# Designing a minibinder against the TRM112-like protein

This site on the multifunctional methyltransferase subunit TRM112-like protein mixes greasy side chains with charged ones, spread over helices and loops. A small helical binder has to cover the nonpolar surface without stranding polar groups away from water. All structures and binding outcomes here come from computation, and none has been measured.

Target sequence: MKLLTHNMLTSHVKGVTKGYPLLIKATEVKVNQLDFNPQFVSRMIPKLEWGALVQAAEDLGYRQDLPGELIADYEQNEEFLKKVHRVLLEVEVMEGCLKCPESGREFPITKGIPNMLLNEDDA

Starting binder: GESFSEKRERLIKEAIEEVADVLKNPNYKDFADDFLAIARGIESEKILKKMLKKFIDILKDLLNN

In silico complex, binder last:
């Protein structure tokens, strides 16, 4: 699970209204080398919940790579965009779980894929 | 009739077709592939449709920027 994908996930447990961001409990993390595309990164940044990304980075030990608040004029700041590219796209949670902060429901991550299964009894 | 597994794959295919032009960009395709891998594990039609709607909305919004 890449942190771009994590930023887009919400808890779907019945009666939950504060199921975001999901807490990350990683047991295996992989860092992949990917080609840097500054236009893609800069276009994705305004679509992110920045606070959720910072919290996810902290959960994985990458908190120091990101400022707590989004910086001004980041589109021209290649050094900043490279840091976001690394945290957002190159860090991958291979094993662990996601935890709903309200219900405590856990969703396993296996082979980089979170299992977001909910049966009708959970909904 | 169509099984849920067959319905899930059909809904995913329809979502991909709706954003096909966006997916010509490799970076957007990589994001899409990660998102769709999660969708293929969803066992609720209601949740699957919500997730696919969010997928389409995000990718279409990238075209407007």
């Amino acid at each position: 699970m890449k942190l771009l994908t994590h930023n887009m996930l919400t808890s779907h447990v019945k009666g939950v209204t504060k199921g975001y961001p999901l807490l990350i409990k990683a047991t295996e993390v992989k860092v992949n080398q990917l080609d840097f595309n500054p236009q893609f990164v800069s276009r994705m940044i305004p679509k992110l919940e920045w606070g959720a990304l910072v919290q996810a980075a902290e959960d994985l030990g990458y908190r120091q790579d990101l400022p707590g608040e989004l910086i001004a004029d980041y589109e021209q700041n290649e050094e900043f965009l490279k840091k976001v590219h690394r945290v957002l796209l190159e860090v991958e949670v291979m094993e662990g779980c996601l935890k709903c902060p309200e219900s405590g429901r856990e969703f396993p991550i296996t082979k980089g894929i979170p299992n977001m299964l909910l049966n009708e009894d959970d909904a | 009739g169509e099984s849920f597994s067959e319905k899930r794959e059909r809904l995913i295919k329809e979502a991909i077709e709706e954003v096909a032009d966006v997916l010509k960009n490799p970076n957007y395709k990589d994001f899409a592939d990660d998102f769709l891998a999660i969708a293929r594990g969803i066992e609720s039609e209601k949740i699957l449709k919500k997730m696919l709607k969010k997928f389409i909305d995000i990718l279409k919004d990238l075209l407007n920027n």

Each trial modifies the incumbent, the best design so far, and is compared with it.

## Trial 1: F35->L and I38->V

On the binder's second helix, F35 grazes target M8, while I38 rests on target L9 and P114. The pair comes out far ahead in the prediction and is kept. Leucine now packs against M8, valine retains P114, and binder S44 gains a hydrogen bond to target E120. Smaller side chains may seat the helix better, though neither substitution is tested alone.

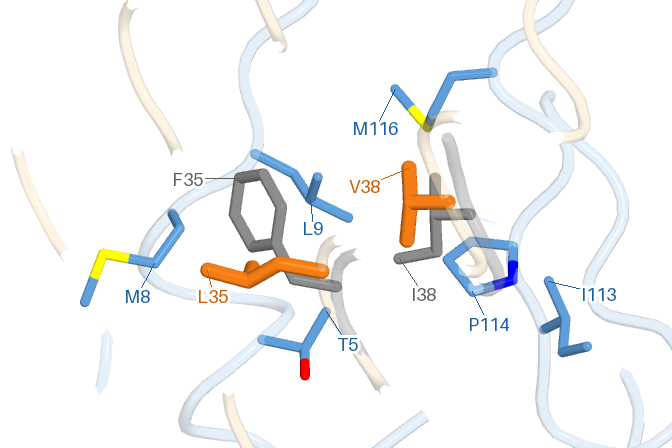
I38->V and F35->L near target M8, L9 and P114, with old side chains gray, new ones orange and target residues blue. Dashes in these pictures mark polar contacts in a single prediction; the text follows the consensus of the predictions, so the two can differ.

## Trial 2: G41->K and S44->N

Binder G41, late in the second helix, brushes target N115 and L117; S44, in the following loop, hydrogen-bonds to target E120. The prediction puts this variant behind. Lysine packs on N115 and L117 and adds backbone hydrogen bonds, but asparagine finds no steady partner. Losing the serine's bond may outweigh those gains.

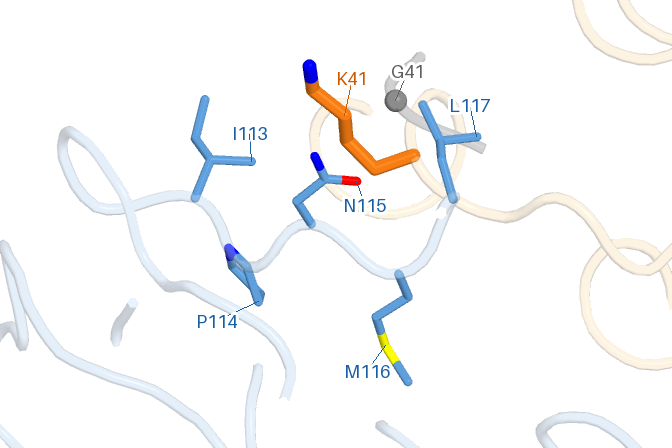
G41->K beside target N115, M116 and L117.

## Trial 3: G41->K and L62->F

The same glycine changes along with binder L62, near the C-terminus, which packs on target M44 and K47 and hydrogen-bonds to R43. This too comes out behind. Phenylalanine covers target F40, R43 and M44, and lysine bonds to the target's M116 backbone, while binder K54 loses its bond to target M8. The contacts leave the cause unclear.

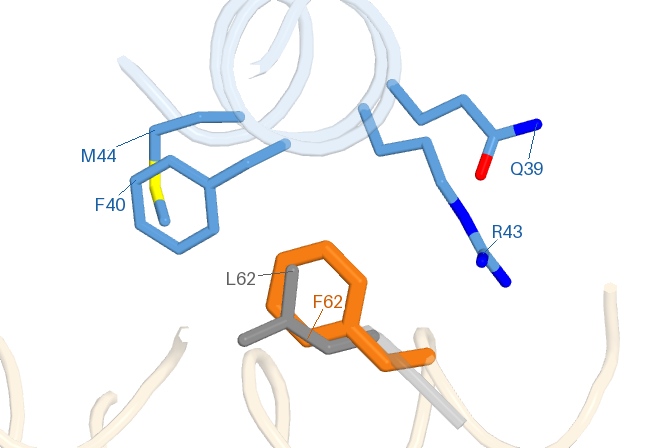
L62->F near target F40, R43 and M44, with the old binder laid onto the new pose.

## Trial 4: N27->F, L35->Y and K46->R

Binder N27 hydrogen-bonds to target N37, L35 packs on target M8, and K46, on the third helix, skims target E120. The trio comes out ahead in the prediction and becomes the incumbent. Phenylalanine lies across target D35, N37 and F40, tyrosine keeps M8, and arginine stays peripheral. Extra aromatic packing plausibly helps, but the credit cannot be divided.

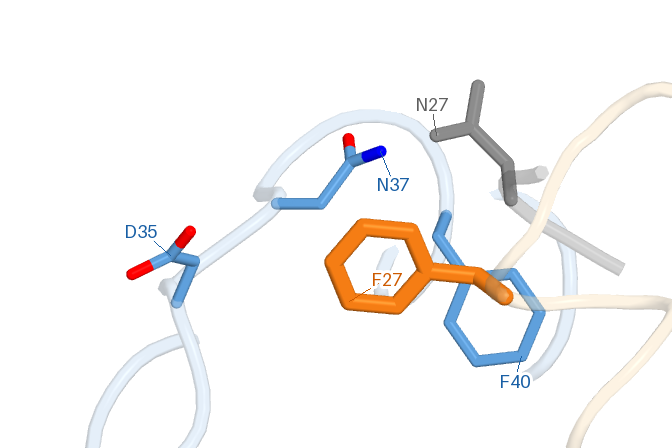
N27->F beside target D35, N37 and F40.

## Trial 5: F31->R and D34->Q

Along the second helix, binder F31 packs on target L4 and M8, and D34 lightly touches target K2 and T5. The prediction falls far behind. Glutamine hydrogen-bonds to target T5, E92 and nearby backbone, but arginine gives up M8 and approaches the positive K2. Putting charge on a nonpolar patch probably costs more than those bonds repay.

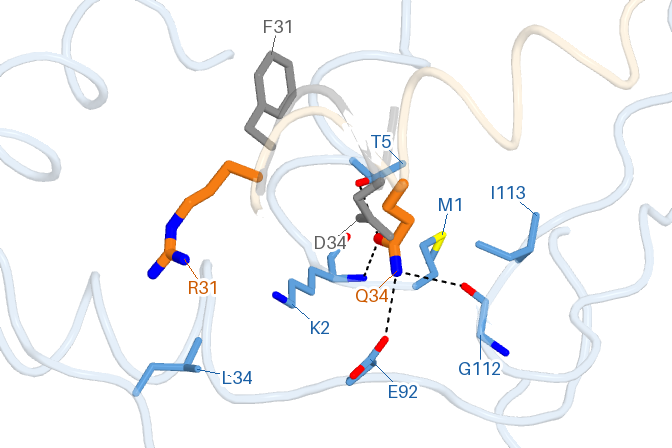
D34->Q and F31->R near target K2, T5 and E92.

## Trial 6: V38->L and S44->H

Binder V38 nestles against target L9, P114 and M116; S44 bonds to target E120 and the L118 backbone. These substitutions land far behind in the prediction. Leucine trades M116 for T5, and histidine packs on target N119 without the serine's hydrogen bonds. Both positions may be short of room.

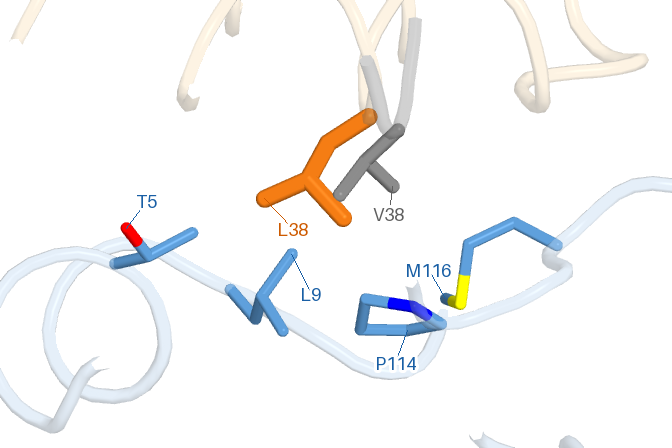
V38->L among target T5, L9, P114 and M116.

## Trial 7: Y35->W and E45->D

Binder Y35 sits on target M8, and E45, starting the third helix, hardly meets target E120. The incumbent stays ahead in the prediction. Tryptophan extends to target L9 and aspartate makes a backbone-mediated hydrogen bond with E120, while binder E43 slips off target L117. The larger ring may shift the binder, but that is speculative.

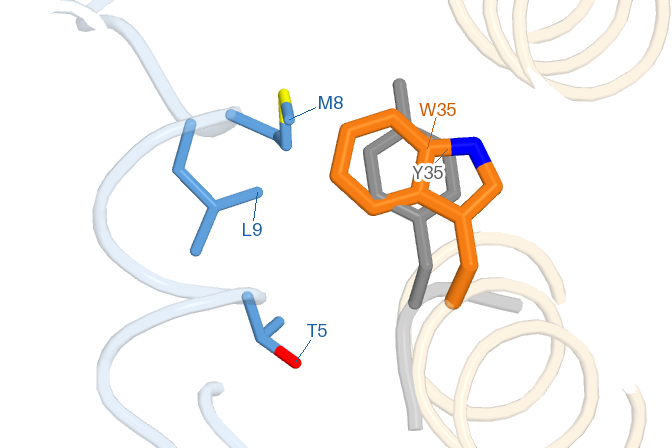
Y35->W near target T5, M8 and L9.

## Trial 8: D34->S, E43->R and D61->L

Binder D34 lies lightly against target K2 and T5, loop residue E43 packs on target L117, and D61 forms a salt bridge with target K47. Replacing all three comes out behind. Arginine adds contacts with target L118 and N119, serine merely grazes target I113, and leucine touches K47 without pairing its charge. The lost salt bridge is one likely cost.

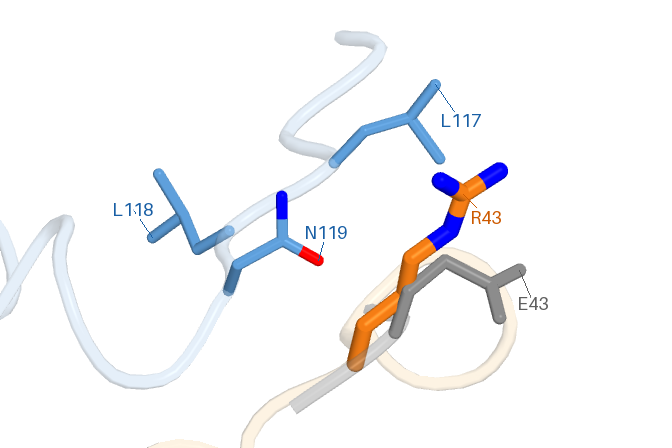
E43->R alongside target L117, L118 and N119.

## Trial 9: F27->H and L62->F

Binder F27 covers target D35, N37 and F40, while L62 contacts target R43 and K47. The new design moves ahead in the prediction and takes over as incumbent. Histidine still packs on F40 and also hydrogen-bonds to N37, so a polar ring seems suited to this mixed surface. Phenylalanine adds target M44. Since L62->F also featured in the unsuccessful trial 3, its value remains uncertain.

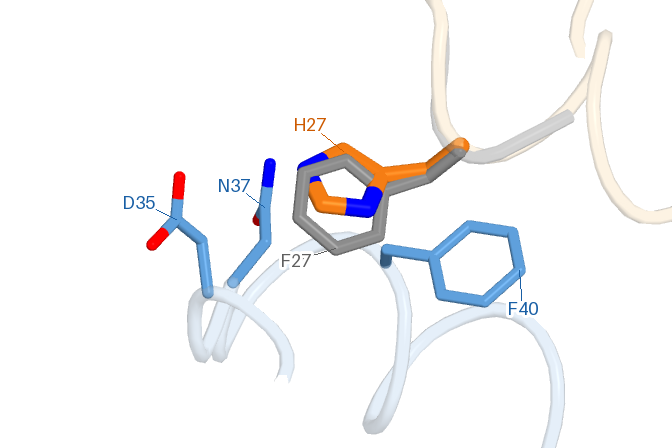
F27->H beside target D35, N37 and F40.

## Trial 10: G41->K and S44->N

Binder G41 now skims target M116 through L118, and S44 packs on target N119 and E120, bonding to E120 and the L118 backbone. The prediction comes out about level, so the incumbent stays. Lysine reaches target I113 and N115, while asparagine keeps only glancing contacts. Gains and losses may cancel here; the contacts do not explain why this pair fared worse in trial 2.

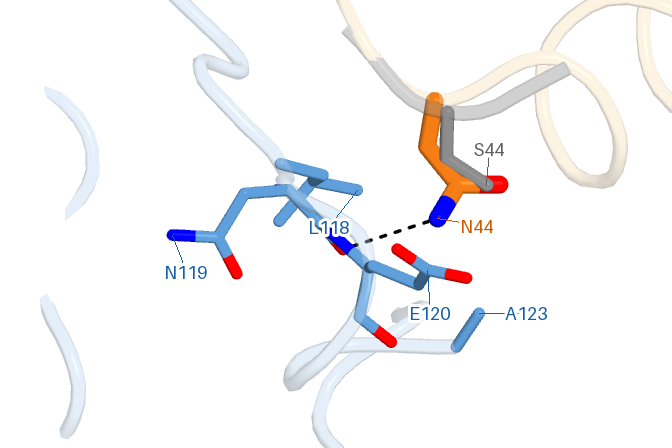
S44->N near target L118, N119 and E120.

## Trial 11: Y28->R and F31->V

On the second helix, binder Y28 packs on target F40, and F31 on target L4 and M8. This variant trails far behind in the prediction. Arginine makes no lasting contact, and valine touches L4 and F40 but misses M8. As in trial 5, the loss is consistent with this patch favoring a large nonpolar side chain at binder position 31.

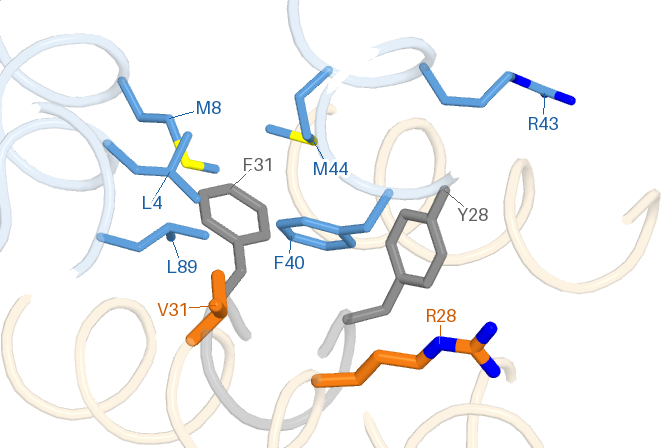
F31->V and Y28->R near target L4, M8 and F40.

## Trial 12: Y35->F and I47->H

Binder Y35 contacts target M8, and I47, on the third helix, fits against target H12, L118 and A123. The prediction places the pair far behind. Phenylalanine preserves the M8 contact, whereas histidine holds only H12. Lost nonpolar packing is the likelier cause, although the missing tyrosine hydroxyl could contribute.

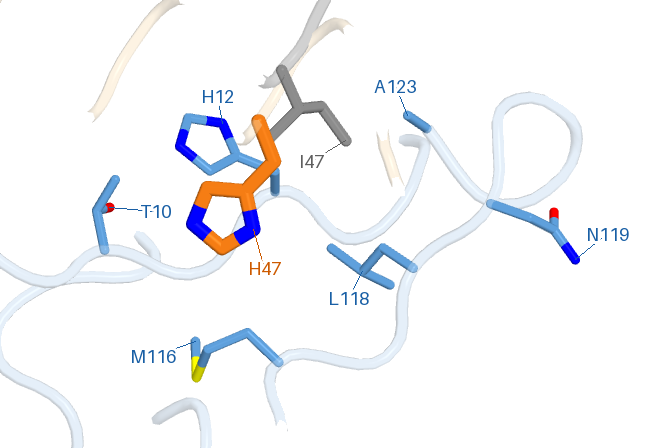
I47->H near target H12, L118 and A123.

## Trial 13: L36->F, G41->K and I58->L

Binder L36 has no steady target partner, G41 brushes target M116 through L118, and I58, on the third helix, packs on target M8. The prediction is essentially unchanged, and the incumbent remains. Phenylalanine stays off the interface, lysine meets target N115, and leucine keeps M8 while adding target K47. Together the changes seem tolerated, perhaps because the existing packing survives.

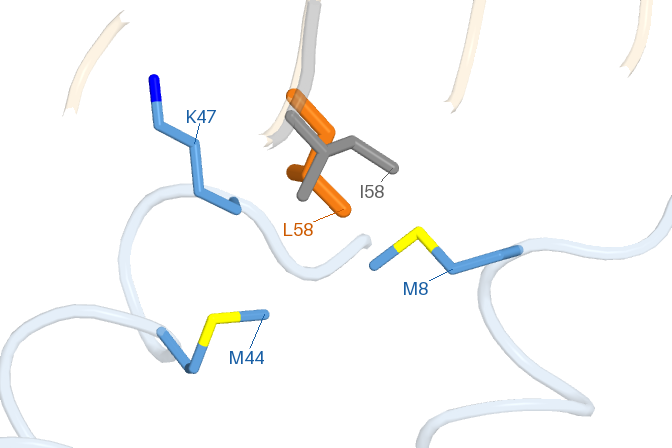
I58->L near target M8, M44 and K47.

## Trial 14: I42->Y, I47->Q and K54->H

Binder loop residue I42 packs on target M116, and I47 on target H12, L118 and A123. Further along the third helix, K54 lies against target M8 and hydrogen-bonds to its backbone. The combination comes out far behind. Tyrosine keeps M116, glutamine retains only L118, and histidine moves to H12. Binder E43 and S44 lose their backbone bonds to L118, suggesting a loosened loop.

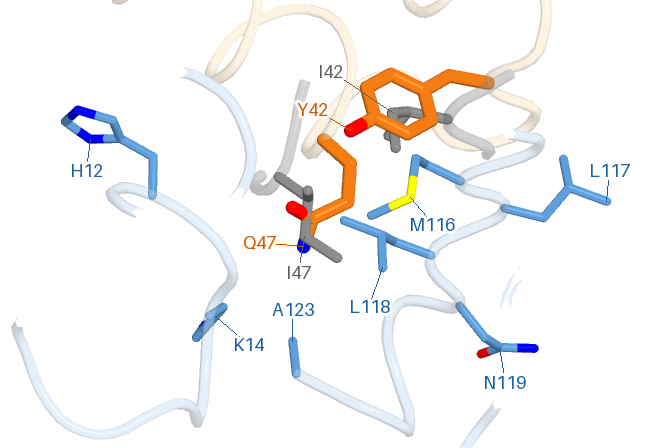
I47->Q and I42->Y near target H12, M116 and L118.

## Trial 15: D34->R, V38->A and M51->R

Binder D34 now forms a salt bridge with target K2, V38 packs on target L9, P114 and M116, and M51, on the third helix, just reaches L9. Again the prediction drops far behind. Arginine at 34 pairs with target E92 but crowds the like-charged K2; alanine and the other arginine scarcely touch the target. Repulsion and lost packing could both contribute.

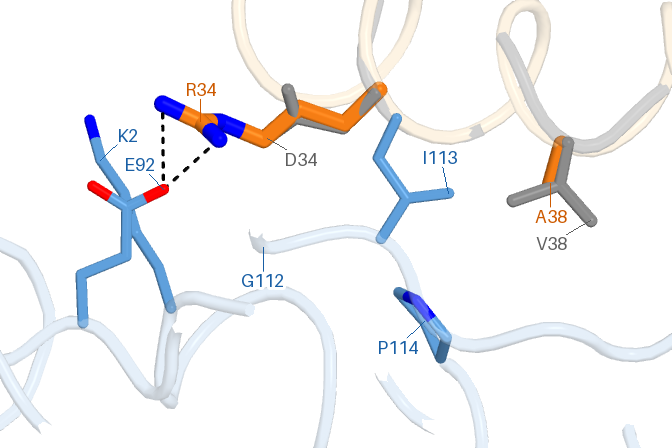
V38->A and D34->R near target K2, E92 and P114, with the old binder laid onto the new pose.

## Trial 16: V38->A and I47->L

Binder V38 contacts target L9, P114 and M116, and I47 contacts target H12, L118 and A123. Though both replacements are nonpolar, the design comes out far behind in the prediction. Alanine keeps only P114, leucine only H12, and binder S44 loses its backbone bond to L118. Shape apparently matters as well as hydrophobicity.

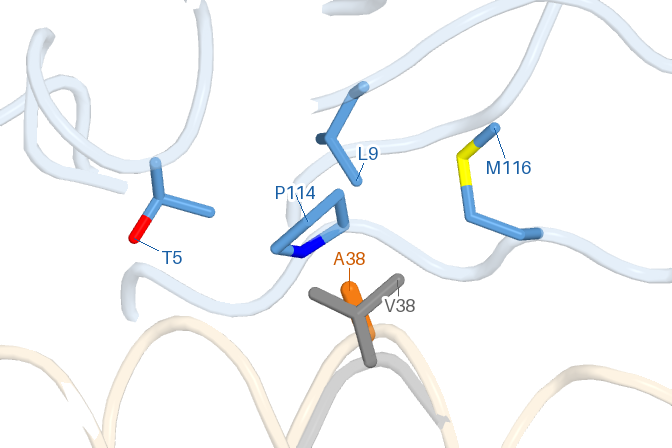
V38->A among target L9, P114 and M116.

## What this target wants from a binder

The best design is that of trial 9, carrying N27->H, F35->Y, I38->V, K46->R and L62->F. It comes out far ahead of the start in the prediction, with a confidently modelled interface.

Final binder: GESFSEKRERLIKEAIEEVADVLKNPHYKDFADDYLAVARGIESERILKKMLKKFIDILKDFLNN

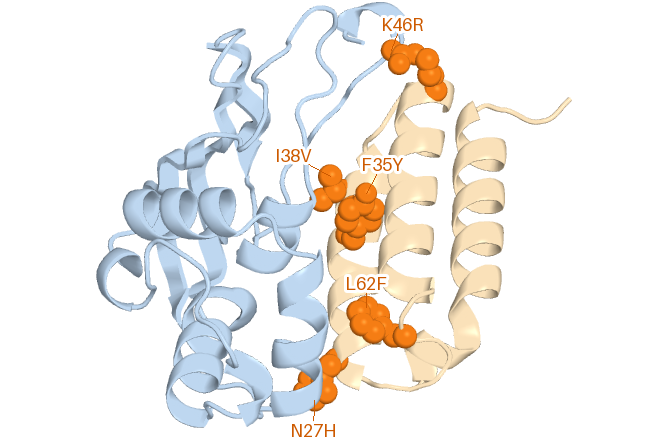
The final complex, with the target pale blue, the binder pale orange and side chains that differ from the start as orange spheres.

The predictions favor nonpolar cover for target L4 and M8, supplied by binder F31, Y35 and an aliphatic residue at 58. They also favor compact, beta-branched side chains at binder 38 and 47: valine against target L9, P114 and M116, and isoleucine against target H12, L118 and A123. Rings at binder 27, 28 and 62 suit the region around target F40 and M44, with histidine also bonding to N37.

Among the polar contacts, the predictions favor acids at binder 34 and 61, facing target K2 and K47, and a loop at binder 43 and 44 that pairs with the target's L118 backbone. They disfavor designs that put positive charge near K2, remove the ring at binder 31, resize V38 or replace I47. Lysine at binder 41 adds contacts but never features in an improvement. Because every trial combines substitutions, these preferences for single positions remain inferences.